The starting design is an antibody Fv set against the HMA domain-containing protein of Ornithinibacillus halophilus, on a largely helical surface rich in charged residues.

Target: MAHCILTRKMTLFIKQGGKKMKETTIFVKEAVEELSIQKIEKTLMDQDGIERVLIDTDDGEIKIHYNEKHINHEQLIVVLEERGFHLN

Starting design: VH: EVQLQQSGPELVKPGASVKMSCKASGYTFTSKFMHWVKQKPGQGLEWIGYIDPENGNIKYNEKFKGKATLTSDKSSSTAYMELSSLASEDSAVYYCARLTKSNGFDYWGQGTLVTVSA VL: NIMMTQSPSSLAVSAGEKVTMSCKSSQSLLYSRIQKDLLAWYQQKPGQSPKLLIYWASNRESGVPDRFTGSGSGTDFTLTISSVQAEDLAVYYCHQSYTLSTFGGGTKLEIK

In silico complex, binder last:
């Protein structure tokens, strides 16, 4: 059974012609160990535009809901790797 | 608004040390690496090193190992650089600069002028 | 260490002219995980701190006029100013952040 840590309120935009928040998935090797999970959460939640981070501590899957106006997938990769995390 | 405020100019004698500061405001200080850059009068930019203010991890340009020492203080949102054993070639403007998630220095301090009087 | 070579070292042009300057790295700056070249351009006006113009080789920083265009990939990069203005008087630096950081030697632009 996956163990998830919810760190921010999820916001979904229901639109007529609008767009909902983007979602991306990143696997992080260290996201199975409690201290590393806390560091990953802080790293991501310190970024503007992050609405929700869900971590599956069994396999290190991280689902991130974000506002594309403030941050994109490539920037999320940069932020995590800068802090020394190993991504797949 | 993001701002990097550096300490004022320094006039020092050869052989002395100087410690300068870079106070950050307008963002989460620990979320970005702080870099330092040297510029001699009328010359180009030379990278010194960075500090990760979250954990204190540091990387130096090999040329500046033993010359520069980087520290930071989370509680005051301030990065520091100390230059030791000053010589005339250390006379320069020293900048702090914040590295962004897009791999650029988007904010720079105003610079600290160090003059080593022979 | 990655070496960065800029050319020309200086140039002077009239307002309204097109300017092109070159930056070459000794190694590819392409970061495969994000498919971006880790190359930035800065403008430093006299007496001022550097200002970020371009990141990831071709992305214009917010507030930078459309006349500034970054291009190139791998080891060869170009900054183009399509119609030079008087306020563009500056030294322009390229910067790699693929391994540590290295600045190019700069290109000084003067307006005649």
């Amino acid at each position: 059974m996956a163990h998830c840590i919810l760190t921010r309120k999820m916001t979904l935009f229901i639109k007529q012609g609008g767009k909902k928040m983007k979602e991306t998935t990143i696997f992080v090797k260290e996201a199975v160990e409690e201290l590393s999970i806390q560091k990953i959460e802080k790293t991501l939640m310190d970024q503007d535009g992050i609405e929700r981070v869900l971590i599956d501590t069994d396999d290190g899957e991280i689902k991130i809901h974000y506002n594309e106006k403030h941050i994109n997938h490539e920037q999320l990769i940069v932020v995590l790797e800068e802090r020394g995390f190993h991504l797949n | 608004e993001v701002q990097l405020q550096q300490s004022g100019p320094e006039l020092v004698k050869p052989g002395a040390s100087v410690k300068m500061s870079c106070k950050a405001s307008g963002y989460t200080f620990t979320s970005k690496f702080m870099h330092w850059v040297k510029q001699k009068p009328g010359q180009g930019l030379e990278w010194i090193g960075y500090i990760d203010p979250e954990n204190g991890n540091i990387k130096y340009n090999e040329k500046f190992k033993g010359k520069a020492t980087l520290t930071s203080d989370k509680s005051s949102s301030t990065a520091y650089m100390e230059l030791s054993s000053l010589a005339s070639e250390d006379s320069a403007v020293y900048y702090c600069a914040r590295l962004t998630k897009s791999n650029g220095f988007d904010y720079w301090g105003q610079g600290t002028l160090v003059t080593v009087s022979a | 260490n990655i070496m960065m070579t800029q050319s020309p070292s200086s140039l002077a042009v009239s307002a309204g002219e097109k300017v092109t300057m070159s930056c070459k790295s000794s190694q590819s700056l392409l970061y495969s995980r994000i498919q971006k070249d880790l190359l930035a351009w800065y403008q430093q006006k006299p007496g001022q701190s550097p200002k970020l113009l371009i990141y990831w080789a071709s992305n214009r920083e917010s507030g930078v006029p459309d006349r500034f265009t970054g291009s190139g990939s791998g080891t060869d990069f170009t900054l183009t100013i399509s119609s030079v203005q008087a306020e563009d008087l500056a030294v322009y630096y390229c910067h790699q952040s693929y391994t540590l950081s290295t600045f190019g030697g700069g290109t000084k632009l003067e307006i005649k």

Heavy- and light-chain residues carry the prefixes H: and L:, target residues carry none, and numbering runs sequentially along each chain. All structures and binding outcomes here are predictions, with no affinity measurements behind them.

CDR-H1 and CDR-H2 gather around Arg83, which forms a salt bridge with H:Asp52 and hydrogen bonds with the backbone of H:Thr30 and H:Ser31. H:Phe33 rests against Glu82 and Arg83, while CDR-H3 meets Gln75. From the light chain, L:Tyr31 and L:Arg33 engage Glu81, and L:Ile34 and L:Trp56 cover Glu74, Gln75 and Ile77 between them. This is the first working design.

## Round 1: H:Asp52 and H:Asn103

H:Asp52Glu/H:Asn103Phe sharply reduces predicted binding. The aspartate pairs with Arg83 and the CDR-H3 asparagine grazes Val78, but the variant has no reliable pose. A longer acid could misalign the salt bridge, or the phenyl ring could crowd Val78; the pair cannot tell us which.

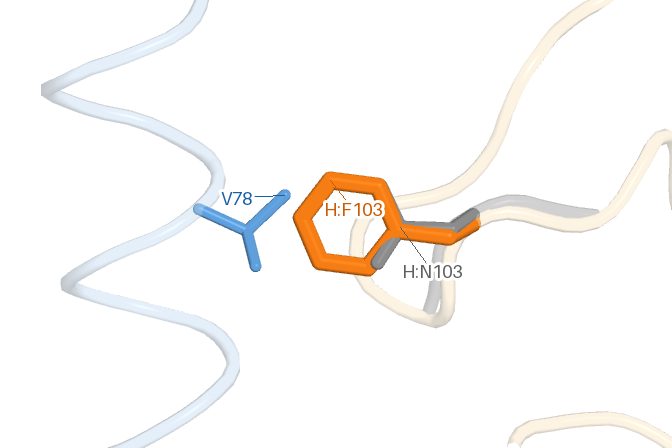
H:Asn103Phe near Val78, overlaid on the earlier pose, with the old side chain gray, the new one orange and target residues blue. Each close-up shows one of several predicted models, with close polar atoms joined by dashes; the text goes by what most predictions agree on, which may be fewer bonds.

## Round 2: H:Ser102

H:Ser102Arg is predicted to destabilize the complex greatly. Serine hydrogen-bonds to Gln75, whereas with arginine the antibody cannot be placed with confidence. Arginine can also donate hydrogen bonds, but is probably too long for this spot.

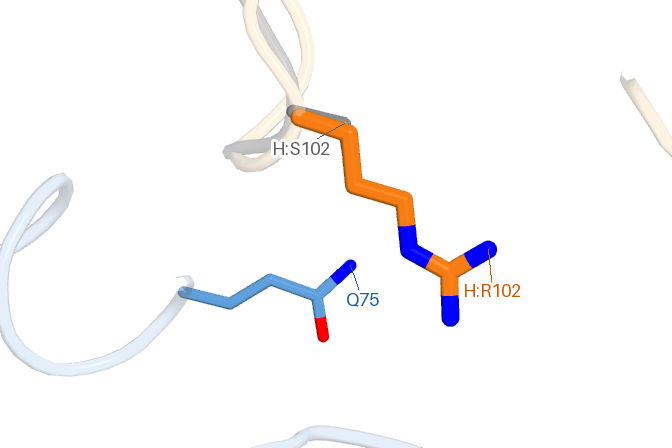
H:Ser102Arg beside Gln75, superimposed on the earlier pose.

## Round 3: H:Lys32

With H:Lys32Arg, predicted binding is improved, and the variant becomes the working design. The CDR-H1 lysine brushes Gln47 and Arg83; arginine brushes only Arg83. Nearby, H:Asp52 gains packing against Arg83, H:Ser31 loses its backbone bond to that residue, and H:Glu54 comes close to the like-charged Asp46. These mixed shifts do not clearly explain the gain.

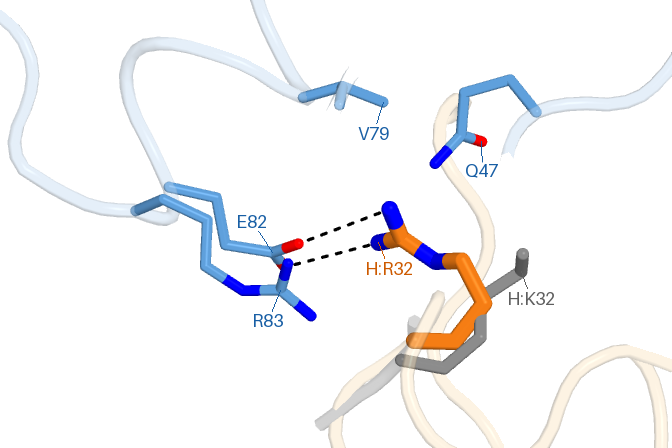
H:Lys32Arg with Gln47, Val79, Glu82 and Arg83.

## Round 4: H:Thr28

H:Thr28Ser leaves predicted binding essentially unchanged and is not kept. Removing the methyl group from this CDR-H1 residue ends a faint contact with Asp46. H:Ser31 regains its backbone bond to Arg83 while H:Asp52 loses its packing there, so these details seem to trade at little cost.

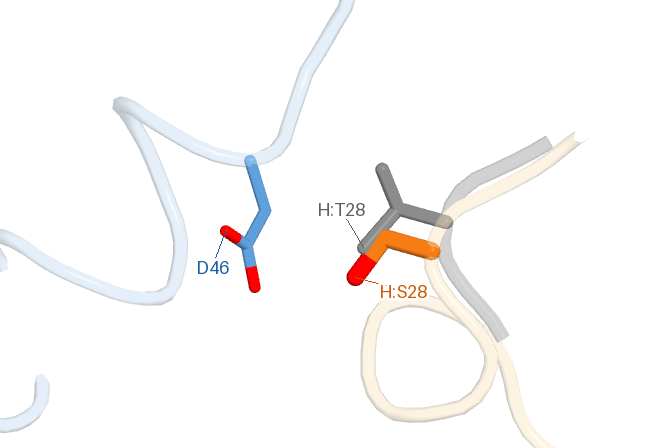
H:Thr28Ser next to Asp46.

## Round 5: L:Ile34

Predicted binding falls steeply with L:Ile34Lys. The CDR-L1 isoleucine lies against Glu74 and Ile77, and the lysine variant yields no dependable pose. Although lysine could in principle pair with Glu74, a branched hydrophobic side chain is probably the better cover for Ile77.

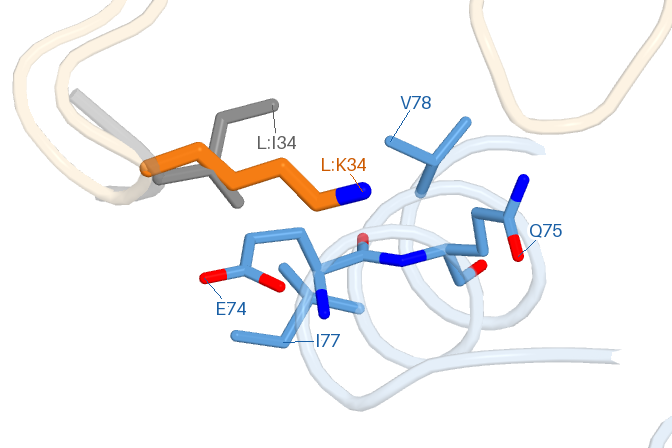
L:Ile34Lys on the earlier pose, with Glu74, Gln75, Ile77 and Val78.

## Round 6: H:Arg32 and H:Asp52

H:Arg32Lys/H:Asp52Phe is predicted to be strongly destabilizing, and no trustworthy pose emerges. The first mutation merely restores the starting lysine, which supported a docked complex, so suspicion falls on the second. Phenylalanine adds bulk in CDR-H2 and cannot replace the aspartate's salt bridge to Arg83.

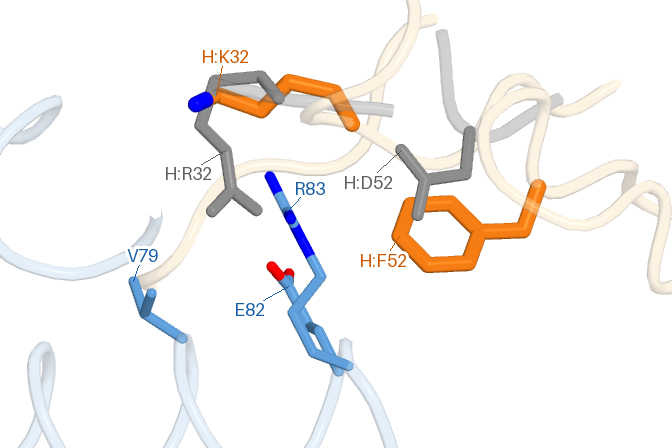
H:Arg32Lys/H:Asp52Phe with Val79, Glu82 and Arg83.

## Round 7: L:Ile34

L:Ile34Ala greatly reduces predicted binding and leaves the pose uncertain. Alanine adds no charge, but has little with which to reach Glu74 and Ile77. Taken with the lysine result, this suggests that the position needs a substantial nonpolar surface.

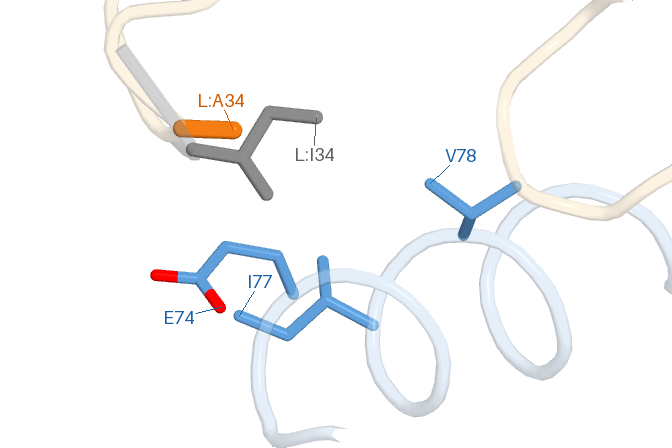
L:Ile34Ala modelled onto the earlier pose near Glu74, Ile77 and Val78.

## Round 8: H:Thr28 and H:Phe33

For H:Thr28Phe/H:Phe33Tyr, predicted binding is much reduced. The threonine only skims Asp46, while H:Phe33 presses against Glu82 and Arg83. Both mutations enlarge CDR-H1 side chains, and either could disturb the fit, but the variant gives no credible pose to inspect.

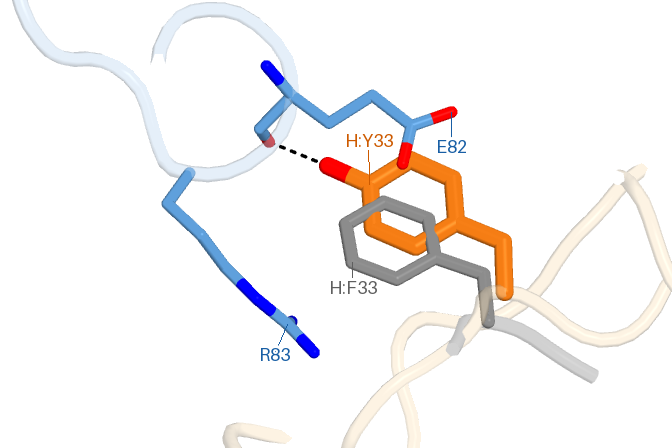
H:Phe33Tyr beside Glu82 and Arg83.

## Round 9: L:Lys36

L:Lys36His makes no appreciable difference to predicted binding, so the lysine stays. Histidine turns a glancing contact between this CDR-L1 position and Glu74 into fuller packing. That may offset the lost positive charge, or the position may simply matter little.

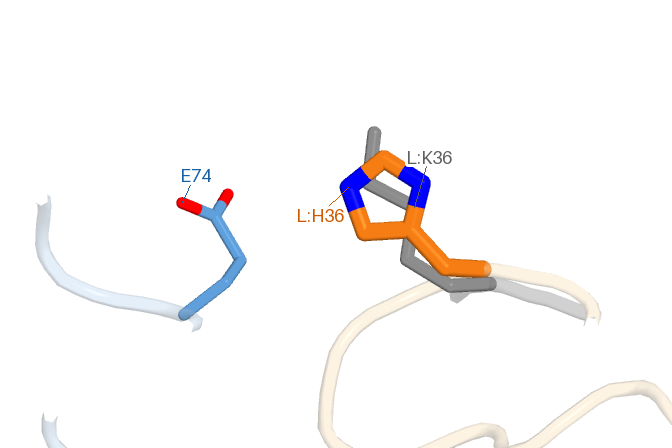
L:Lys36His next to Glu74.

## Round 10: H:Asn103

Predicted binding is about the same with H:Asn103Ser, which is not adopted. Both small polar side chains just reach Val78. Elsewhere, H:Ser31 picks up packing against Asp46 and a backbone hydrogen bond to Gln47, with no evident net benefit.

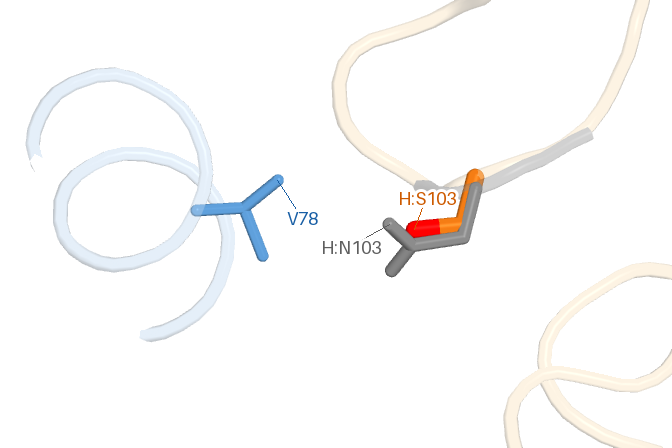
H:Asn103Ser near Val78.

## Round 11: H:Lys101

H:Lys101Arg also leaves predicted binding unchanged, and the working design stands. The CDR-H3 lysine lies along Ile71, Gln75 and Val79. Arginine keeps those contacts and adds hydrogen bonds to the backbone of Asp48 and His70, while H:Ser31 makes the same new contacts as in round 10. Extra hydrogen bonds need not help, perhaps because polar groups must shed water to form them.

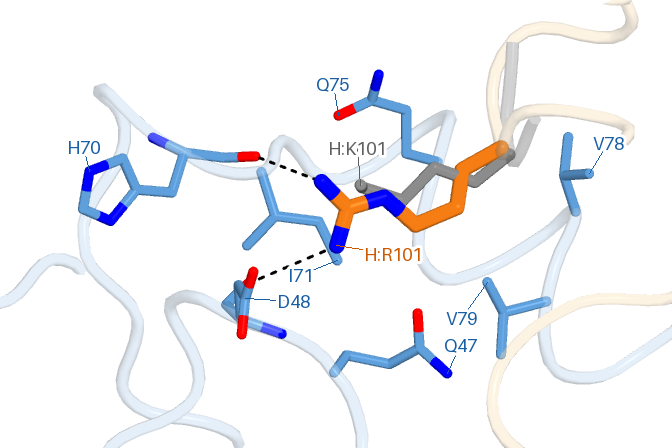
H:Lys101Arg among Gln47, Asp48, His70, Ile71, Gln75, Val78 and Val79.

## Round 12: H:Ser102

H:Ser102His brings a large drop in predicted binding. As with arginine, replacing the serine that bonds to Gln75 leaves no convincing pose. Two quite different larger side chains give the same result, which suggests that space here is tight.

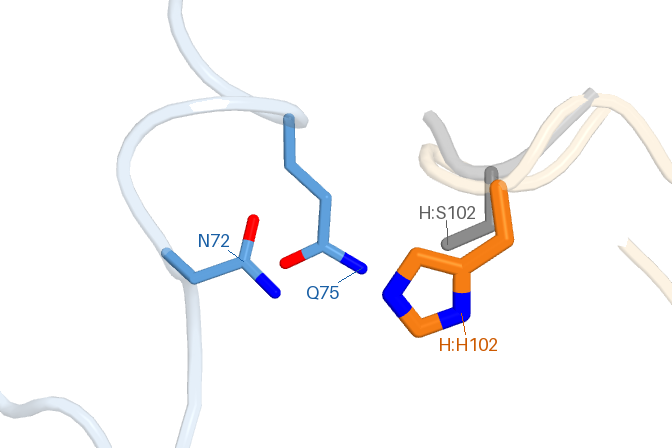
H:Ser102His laid onto the earlier pose, with Asn72 and Gln75.

## Round 13: H:Lys101

H:Lys101Ser is predicted to stabilize the complex greatly and joins the working design. Serine gives up Ile71 and Val79, but stays against Gln75 and adds a hydrogen bond to it, so two neighboring serines now hold that residue.

H:Ser31 again gains its Asp46 and Gln47 contacts, but these also appear in rounds 10 and 11 without benefit. More plausibly, a short neutral side chain fits against Gln75 without the cost of confining a long, charged lysine or arginine.

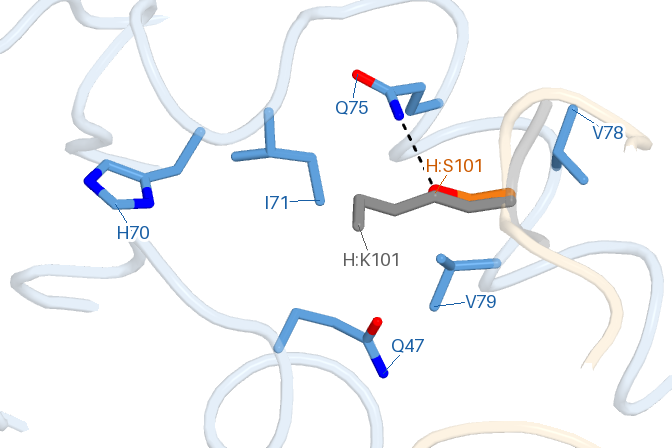
H:Lys101Ser with Gln47, His70, Ile71, Gln75, Val78 and Val79.

## Round 14: H:Ser31

Predicted binding is greatly reduced by H:Ser31His. Histidine still lies against Asp46 and now hydrogen-bonds to it, but the backbone bond to Gln47 disappears. H:Thr28 loses its packing with Asp46, and H:Phe33 and H:Asp52 lose theirs with Arg83. The ring seems to unseat its neighbors, and new light-chain packing by L:Tyr31 on Glu81 and L:Lys36 on Glu74 does not compensate.

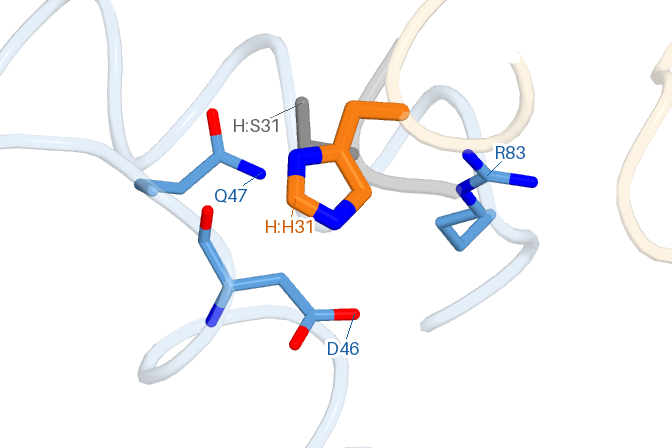
H:Ser31His with Asp46, Gln47 and Arg83.

## Round 15: H:Ser31

H:Ser31Lys is likewise predicted to destabilize the complex severely. Lysine lies against Asp46 but bonds to its backbone instead of forming a salt bridge, and its own backbone bonds to Arg83 in place of Gln47. H:Thr28 and H:Asp52 again lose packing, and H:Arg32 loses a salt bridge that it makes with Glu82 in the working design. The same light-chain gains recur. Size seems to count for more here than an opposite charge.

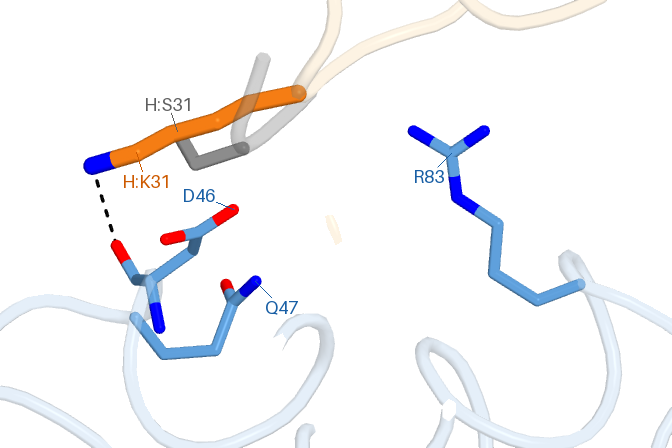
H:Ser31Lys beside Asp46, Gln47 and Arg83.

## Round 16: H:Ser31 and H:Phe33

With H:Ser31Asn/H:Phe33Tyr, predicted binding is far weaker and the pose is unresolved. Asparagine enlarges the residue facing Asp46 and Gln47, while tyrosine adds a hydroxyl to the ring beside Glu82 and Arg83. Tyrosine has now featured in two such pairs, but never alone, so its own effect remains uncertain.

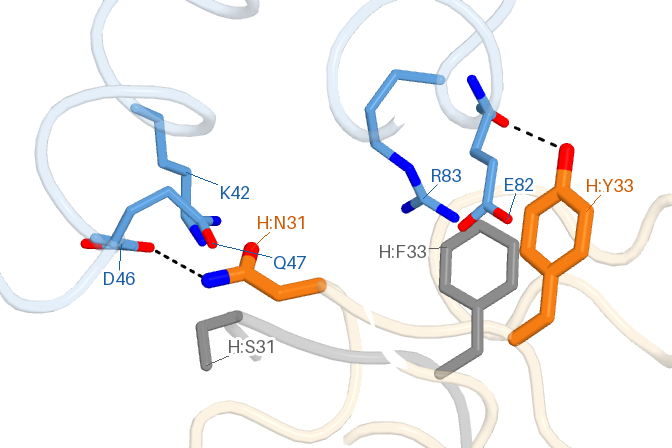
H:Ser31Asn/H:Phe33Tyr with Lys42, Asp46, Gln47, Glu82 and Arg83.

## Round 17: H:Glu54 and H:Asn55

H:Glu54Leu/H:Asn55Asp improves predicted binding, and both CDR-H2 mutations are carried forward. The glutamate forms a salt bridge with Lys42 but sits near the negative Asp46. Leucine gives up the bridge, removes that repulsion and nestles against Lys39, Lys42 and Arg83, whose long side chains offer nonpolar surface.

Aspartate forms a salt bridge with Lys39, where asparagine has no lasting contact. L:Tyr31 also gains packing on Val78, and H:Asp52 loses packing on Arg83 while keeping its salt bridge. The negative charge has in effect moved to a seemingly better site, though neither mutation can be credited alone.

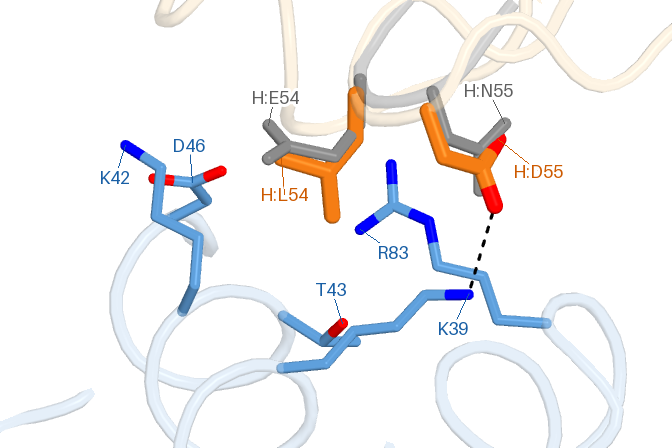
H:Glu54Leu/H:Asn55Asp with Lys39, Lys42, Thr43, Asp46 and Arg83.

## The resulting design

The best design overall carries H:Lys32Arg/H:Glu54Leu/H:Asn55Asp/H:Lys101Ser. Its predicted binding is much improved over the start, and its interface is modelled with confidence.

Final design: VH: EVQLQQSGPELVKPGASVKMSCKASGYTFTSRFMHWVKQKPGQGLEWIGYIDPLDGNIKYNEKFKGKATLTSDKSSSTAYMELSSLASEDSAVYYCARLTSSNGFDYWGQGTLVTVSA VL: NIMMTQSPSSLAVSAGEKVTMSCKSSQSLLYSRIQKDLLAWYQQKPGQSPKLLIYWASNRESGVPDRFTGSGSGTDFTLTISSVQAEDLAVYYCHQSYTLSTFGGGTKLEIK

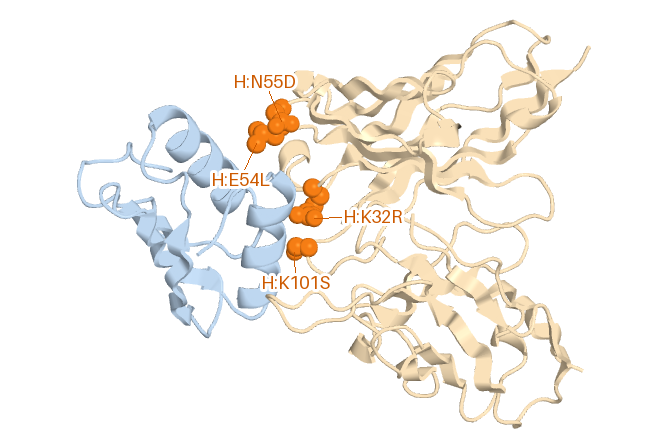
The whole final complex, with the target pale blue, the binder pale orange and side chains that differ from the start as orange spheres.

## What this target wants

At Gln75, the predictions favor small polar side chains, namely H:Ser101 and H:Ser102. Around Glu82 and Arg83, they favor a short acid at H:52, arginine at H:32 and retention of H:Phe33, with a compact H:Ser31 fitting against Asp46 and Gln47. Near Lys39 and Lys42, they favor leucine at H:54 together with aspartate at H:55.

On the light chain, they favor a sizeable hydrophobic residue at L:34 over Glu74 and Ile77. L:Tyr31 and L:Arg33 hold Glu81, L:Arg33 also reaches Ile77 and Leu87, and L:Trp56 covers Glu74 and Gln75, though none of these three is tested by mutation. H:28, H:103 and L:36 each tolerate a modest substitution.

The predictions argue against enlarging H:Ser31 or H:Ser102, keeping a long basic residue at H:101, removing the acid at H:52, and shrinking or charging L:Ile34. On this charged surface, they favor side chains that fit the available space over those that merely add contacts or an opposite charge.